Side-chain replacements in a minibinder for a gamma-glutamylcyclotransferase family protein

The target is a gamma-glutamylcyclotransferase family protein from a Vulcanimicrobiota bacterium, or possibly one domain of it.

Target sequence: MADAASWAHERDPERALLFIYGSLMRGFELYHYMMGATFIGQGRVQGTLVSLGRYPGLIAGAGDVHGELYQLEDPAQLEALDDLEEYDPERPEQSEYTRTEREIRLDDGRTCSAWVYIYNSDTKDCPVIVSGDWHRRGSIPSAP

The 66-residue binder starts as: ERERRRRGRPSARARKKVIMWLARRLAGSDDGIEQLRELLEHLKANGDAEGAWIVLPYLEELEAAA

Structure prediction before any mutation:
């Protein structure tokens, strides 16, 4: 039986859902840009997570990429985040990231469609984060 | 070449622009004092003194009006 609550969130165009998997997440340096948004839960999106150095990129792939789902209470917040991600909706092919809708699977079993920033440049030399989780991008410092 | 990509995705100009937008938005909210205090603490914890400087006048104005 469909989750009516998840379906209702997907249909509210003034309260967009955004899935994040990098430096905007709780505990990272850019988290304050998510202030005012409502945390919905942790989940995953299909793809491959790569390292760009200080921050990750999401590219196509069959794996799971772990992250956080938020509901944006102010449509202008999405505009501000586009500026931060250097996404120009009028010139998406020239943007470093593009914002597209993807299916998100929450850890509690709910599913929904949400915006996701997809990396839009060459990744041939970028390490793959095999865990799919930016918290664990190489977090085995001295322990085998 | 790769140096531009390694400076961090938000440029200093973009960070300041968005912080100013966020401060104005939070100042207009029902719990603006609490949220601006949280924002200020987070900017300080991340070493963003310029961002903290941008936020502080908004918080002070609300606190004085309360």
């Amino acid at each position: 039986m469909a989750d009516a609550a998840s379906w209702a969130h997907e249909r509210d165009p003034e309260r967009a859902l955004l899935f994040i998997y990098g430096s905007l997440m709780r505990g990272f340096e850019l988290y304050h840009y998510m202030m005012g948004a409502t945390f919905i839960g942790q989940g995953r999106v299909q793809g491959t997570l790569v390292s760009l150095g200080r921050y990750p990129g999401l590219i196509a792939g069959a794996g799971d990429v772990h992250g956080e789902l938020y509901q944006l209470e102010d449509p202008a917040q999405l505009e501000a985040l586009d500026d931060l991600e250097e996404y120009d909706p009028e010139r998406p092919e020239q943007s470093e990231y593009t914002r597209t809708e993807r299916e998100i699977r929450l850890d509690d079993g709910r599913t929904c469609s949400a915006w996701v920033y997809i990396y839009n440049s060459d990744t041939k030399d970028c390490p793959v984060i095999v865990s799919g989780d930016w918290h664990r991008r190489g977090s085995i410092p001295s322990a085998p | 070449e790769r140096e531009r990509r390694r400076r961090g995705r938000p440029s200093a100009r973009a960070r300041k622009k968005v912080i100013m937008w966020l401060a104005r938005r939070l100042a207009g909210s029902d719990d603006g004092i609490e949220q601006l205090r949280e924002l200020l603490e987070h900017l300080k914890a991340n070493g963003d003194a310029e961002g903290a400087w941008i936020v502080l006048p908004y918080l002070e104005e609300l606190e004085a009006a309360a």

The site on the target has two neighboring parts. One runs from Glu29 to Gly36 and includes His32, Tyr33 and Met35. The other begins at Asp74, in a loop, and continues along a helix bearing Ala76, Gln77, Ala80, Leu81, Asp83 and Leu84. The binder's first helix spans both parts, and its second lies against His32 and Met35.

All structures and binding changes here are computed predictions, not measurements. Each round modifies the incumbent, the best design so far, and is judged against it.

The first round makes L26F in the binder's first helix, where Leu26 only grazes the target's Met35. With L26F, predicted binding comes out about equal to the incumbent's, and the replacement is not kept. The ring packs against the target's Met35 and Gly36, but the binder shifts, its Val18 leaving the target's Leu84 and its Leu39 leaving His32. Gains and losses may cancel.

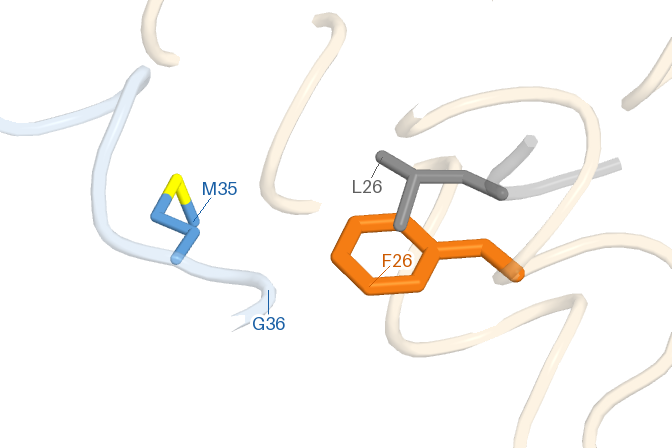
L26F beside the target's Met35 and Gly36, with the old side chain gray, the new one orange and target residues blue. These views use one predicted model apiece and draw its polar contacts as dashes; the description keeps to bonds found in a majority of the models.

Round two makes R9Y/L39W. The binder's Arg9, in a loop, brushes the target's Tyr55 and Glu86, while Leu39, in the second helix, rests on His32 and Met35. Given this pair, the model would expect essentially unaltered binding, so the incumbent stands. Tyr9 lies against the target's Tyr55, Glu85 and Tyr97 and hydrogen-bonds to Glu85, and Trp39 keeps the leucine's partners. Nearby, binder Leu26 and Gln35 gain contact with target Met35, but Glu38 loses it and Leu43 leaves His32, perhaps offsetting the additions.

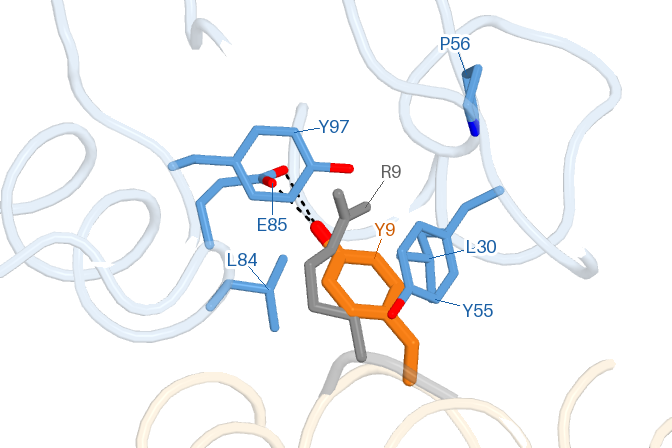
R9Y with the target's Tyr55, Glu85 and Tyr97.

Round three makes L22A/L43M. In the first helix, Leu22 lightly touches the target's His32, Tyr33 and Met35; in the second, Leu43 packs against His32. In this variant, the binder's predicted hold is weaker, and both leucines stay. No reliable bound structure emerges. Alanine may leave a gap and flexible methionine may fit less snugly, but their effects cannot be separated.

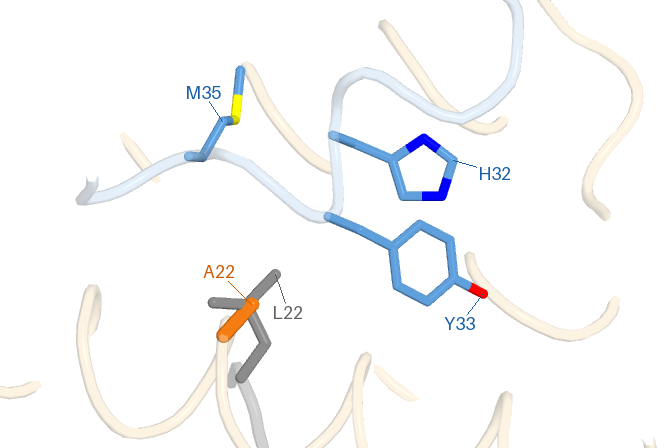
L22A near the target's His32, Tyr33 and Met35.

Round four, W21F, changes a first-helix tryptophan lying on the target's Ala76, Gln77 and Ala80. Following W21F, the modelled complex is about equally stable, and the incumbent remains. Phe21 covers Asp74, Ala76 and Gln77, and the binder moves so that its Ala14 meets the target's Leu84 and its Leu22 meets Tyr33. A smaller hydrophobic group apparently suffices.

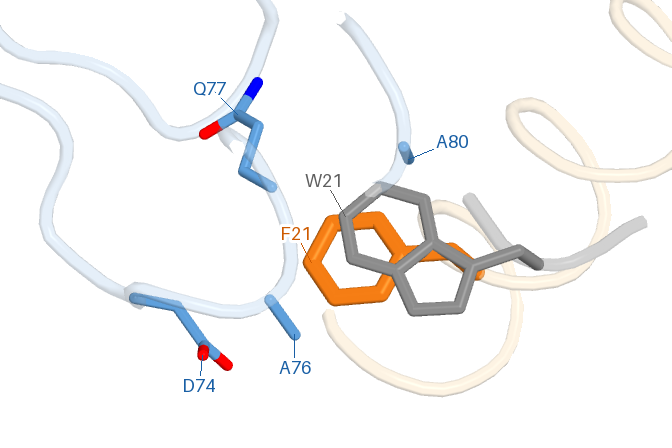
W21F with the target's Asp74, Ala76, Gln77 and Ala80.

Round five replaces the same tryptophan, over the target's Ala76, Gln77 and Ala80, with proline. With W21P, predicted binding comes out weaker, and the variant is dropped. Its placement is uncertain. Proline lacks the backbone hydrogen that a helix needs and probably distorts this one.

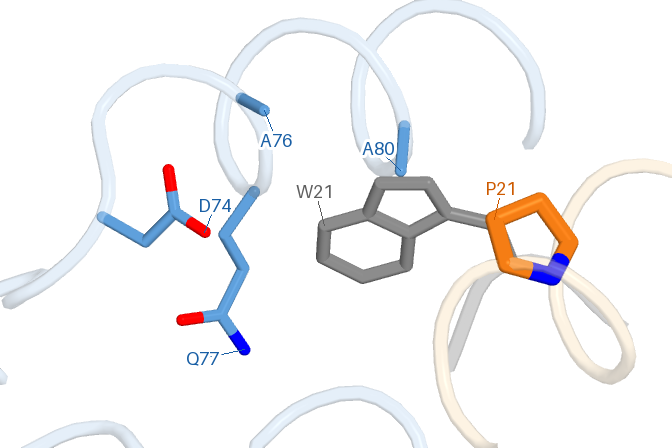
W21P laid onto the earlier design's pose, near the target's Ala76, Gln77 and Ala80.

Round six makes A14L/W21A, pairing that tryptophan with a first-helix alanine that has no steady target contact. Given both replacements, the model would expect diminished binding, and neither is kept. No dependable pose is found. Added bulk at position 14 or lost packing at 21 could be responsible.

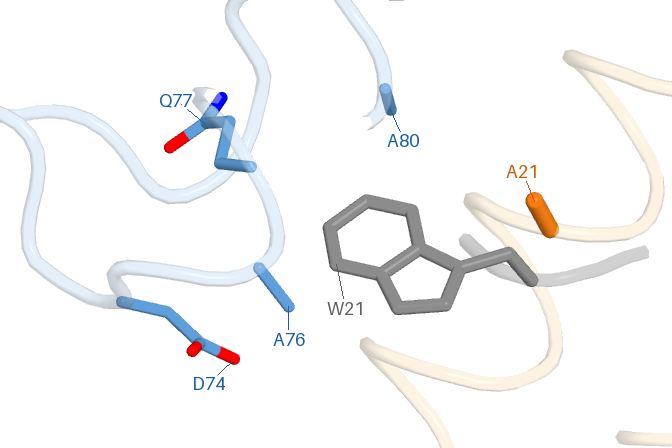
W21A near the target's Ala76, Gln77 and Ala80.

Round seven makes R9L/Q35R. The binder's Arg9 skims the target's Tyr55 and Glu86, and its Gln35, in the second helix, skims Met35 and Gly36. In this variant, the predicted hold is roughly unchanged, and the incumbent stays. The pose is uncertain, however, so this is weak evidence that these positions tolerate change.

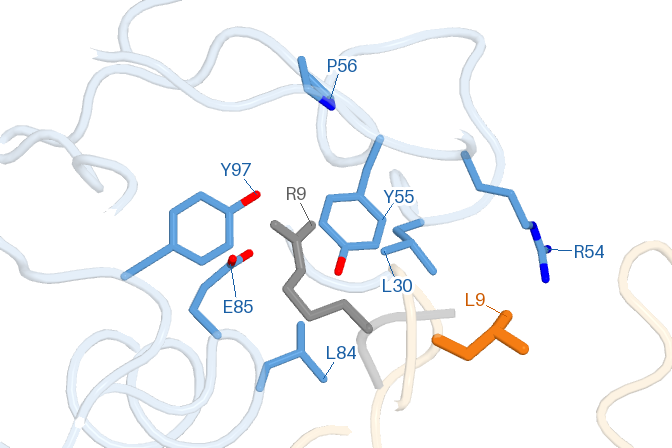
R9L near the target's Arg54, Tyr55 and Glu85.

Round eight, R25K, changes a first-helix arginine that lies against the target's Asp74 and forms a salt bridge with it. Following R25K, the modelled complex is about as stable, and arginine stays. Lysine preserves both interactions, while binder His42 gains contact with target Glu29. Either long, positive side chain seems to serve.

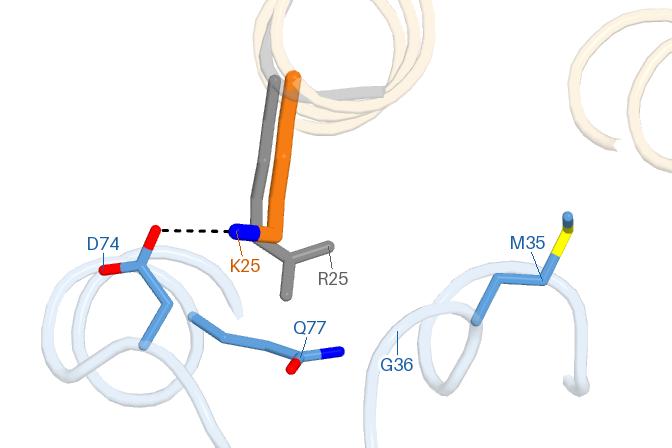
R25K with the target's Asp74 and Gln77.

Round nine makes Q35M, where the binder's glutamine just reaches the target's Met35 and Gly36. With Q35M, predicted binding comes out level with the incumbent's, and it is not adopted. Although binder Leu26 now packs against target Met35, the new methionine remains peripheral, probably too exposed for its hydrophobicity to help.

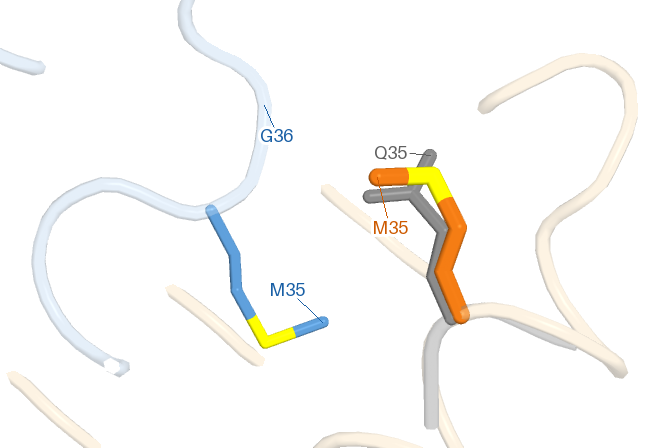
Q35M beside the target's Met35 and Gly36.

Round ten makes R2H in the binder's opening loop, where Arg2 has no lasting target contact. Given R2H, the model would expect about the same binding, so arginine remains. This fits a loose terminus, though the variant cannot be placed with confidence.

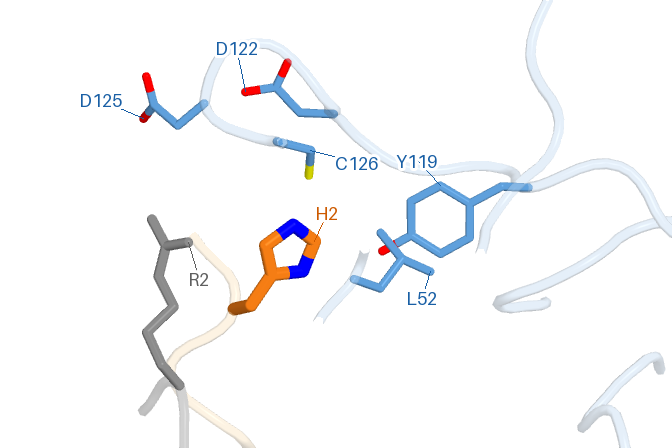
R2H with the target's Asp122, Asp125 and Cys126.

Round eleven makes A14L alone, at the alanine with no steady partner on the target. In the A14L variant, the predicted hold is weaker, and alanine stays. No firm pose is available, but leucine may crowd the target's helix near Asp83 and Leu84. This replacement could by itself account for the loss in round six.

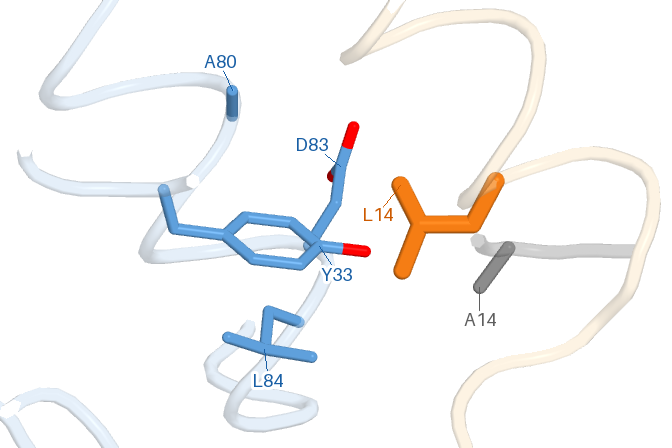
A14L near the target's Ala80, Asp83 and Leu84.

Round twelve, K17I, changes a first-helix lysine that forms a salt bridge with the target's Asp83. Following K17I, the modelled complex is less stable, and lysine is retained. The pose becomes uncertain. Isoleucine cannot pair with a carboxylate, so the lost bridge is the likely cause.

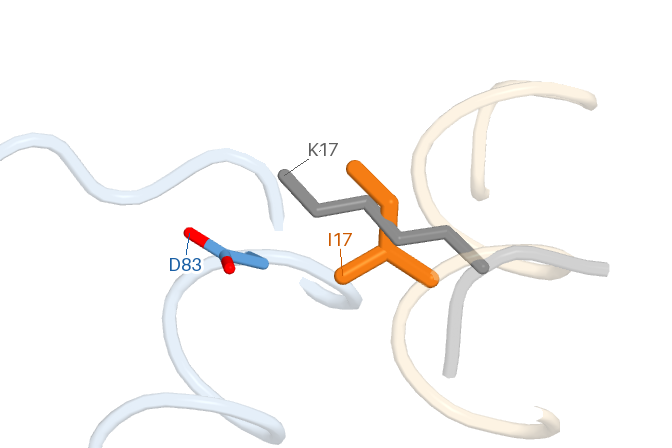
K17I beside the target's Asp83.

Round thirteen makes H42L in the second helix, where His42 packs against the target's Tyr31 and His32 and hydrogen-bonds to the latter. With H42L, predicted binding comes out stronger, and this becomes the incumbent. Leucine keeps both packing partners without the hydrogen bond. It favors helices and is easier to remove from water, which may outweigh that bond.

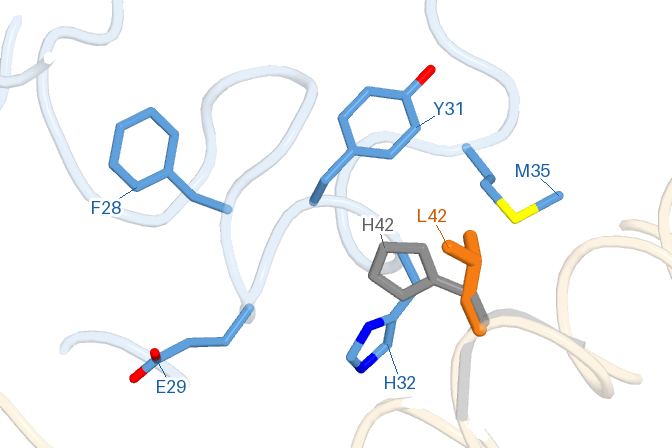
H42L with the target's Tyr31 and His32.

Round fourteen makes R25I, at the arginine paired with the target's Asp74. Given R25I, the model would expect greatly diminished binding, and the variant is discarded. No trustworthy pose results. Since lysine is tolerated, isoleucine probably lacks the reach and polar tip that suit this acidic edge.

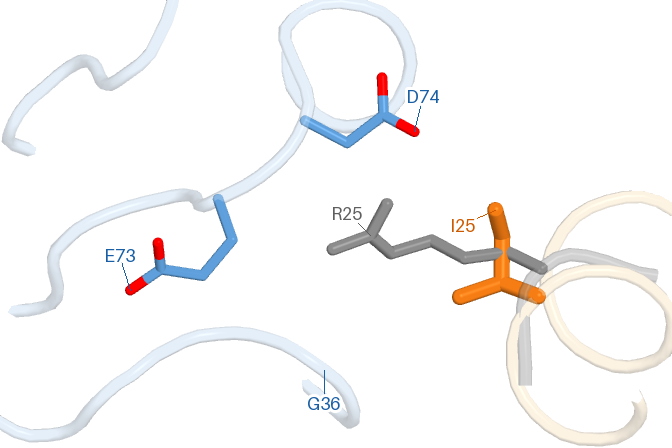
R25I near the target's Gly36, Glu73 and Asp74.

Round fifteen makes W21V/L26F. The binder's Trp21 covers the target's Ala76, Gln77 and Ala80, and Leu26 now rests on Met35. In this variant, the predicted hold is far stronger, and both replacements enter the incumbent. Val21 contacts the target's Ala76 and Gln77, and Phe26 covers Met35 and Gly36. The binder shifts, bringing its Ala14 against the target's Asp83 and Leu84 and its Lys17 against Ala80. It gives up the packing of Arg9 on target Tyr55 and of Leu42 on Tyr31, as well as Arg25's salt bridge to Asp74, which is evidently dispensable in this pose. Less bulk at 21 may let the helix settle closer. Still, L26F alone was neutral on the starting design and W21V is untested alone, so credit belongs to the pair.

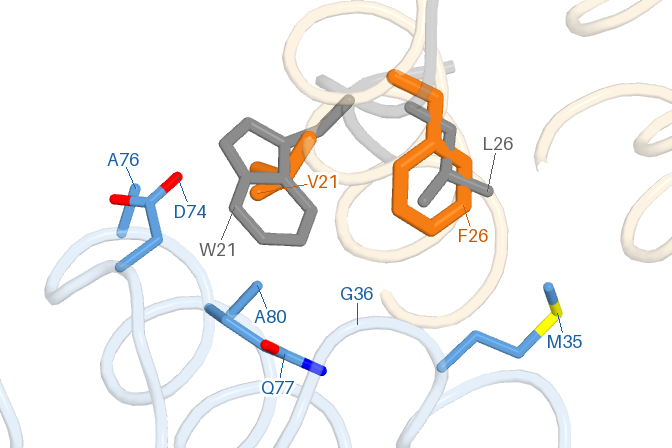
W21V/L26F with the target's Met35, Gly36, Ala76 and Gln77.

Round sixteen, V18I, changes a first-helix valine nestled among the target's Tyr33, Ala80 and Leu84. Following V18I, the modelled complex is more stable, and the replacement is carried forward. Ile18 keeps Tyr33 and Ala80 and trades Leu84 for Leu81. Its extra carbon probably fills this hydrophobic hollow better, even though binder Arg15 loses packing with target Tyr33, and Leu22 with Met35.

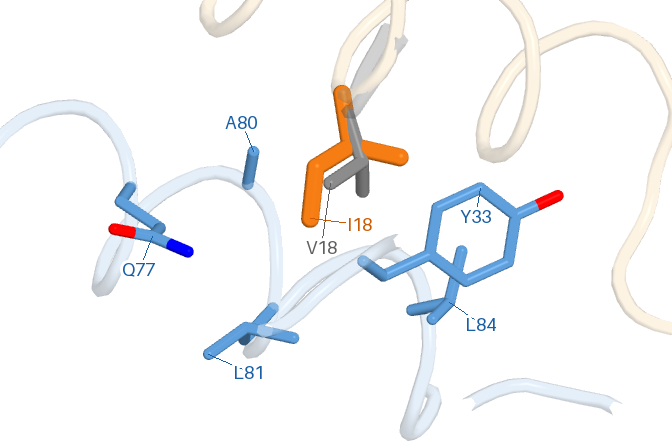
V18I among the target's Tyr33, Ala80, Leu81 and Leu84.

Round seventeen makes R15V/L22K in the first helix. Arg15 grazes the target's Tyr33 and Leu84, while Leu22 packs against Tyr33 and Gln77. With this pair, predicted binding comes out far weaker, and the incumbent stands. No convincing pose is found. Burying a charge at 22 is a plausible cause, but R15V may contribute.

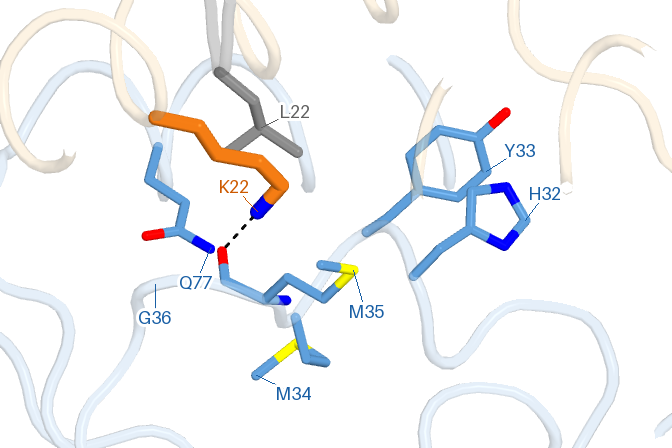
L22K near the target's Tyr33, Met35 and Gln77.

Round eighteen makes R2D/V21N. The binder's Arg2 has no steady partner, and Val21 sits on the target's Ala76. Given these replacements, the model would expect sharply diminished binding, and neither is kept. The pose is unresolved. Polar asparagine may suit both the helix and the alanine surface poorly, though the charge reversal at position 2 could also matter against this acidic target.

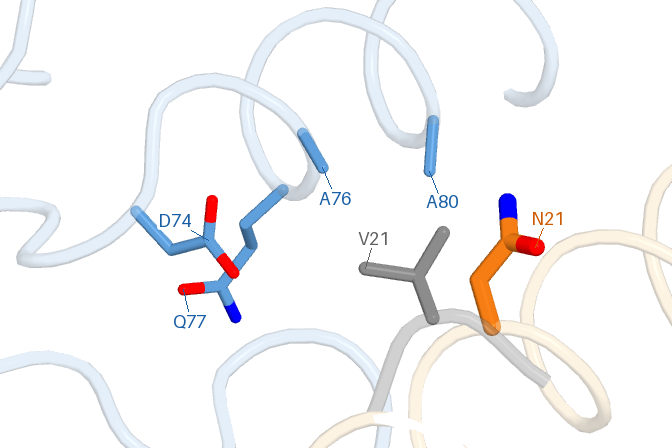
V21N near the target's Ala76, Gln77 and Ala80.

The best design overall comes from round sixteen and carries V18I/W21V/L26F/H42L. Its interface is modelled with confidence, and its predicted binding is far stronger than the starting design's.

Final sequence: ERERRRRGRPSARARKKIIMVLARRFAGSDDGIEQLRELLELLKANGDAEGAWIVLPYLEELEAAA

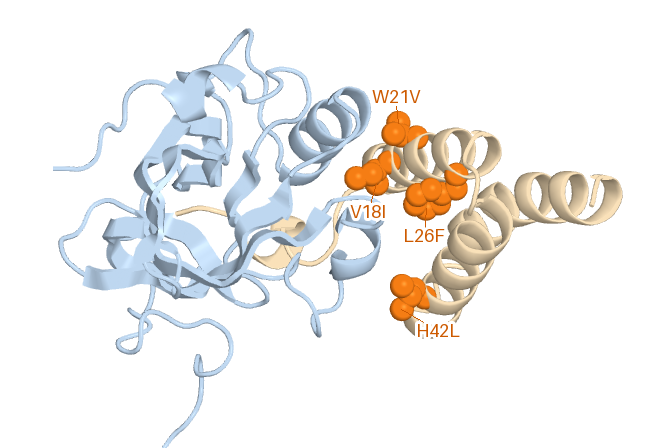
The final complex, with the target pale blue, the binder pale orange and side chains that differ from the start as orange spheres.

Against this target, the predictions favor a closely fitted hydrophobic face. On the binder's first helix, Ile18 fills the space among the target's Tyr33, Ala80 and Leu81, with Ile19 and Leu22 also on Tyr33. Compact Val21 over the target's Ala76 is favored together with aromatic Phe26 over Met35 and Gly36. On the second helix, leucines at 39, 42 and 43 surround the target's His32.

At the edges, the predictions favor long, positive side chains. The binder's Lys17 and Arg13 form salt bridges with the target's Asp83, while Arg25 lies against Asp74 and hydrogen-bonds to Gln77 and the backbone of Gly36. They disfavor leucine in place of the small Ala14, isoleucine at 17 or 25, and proline at 21. Less certainly, since these came only in pairs, they argue against asparagine at 21 and alanine or lysine at 22.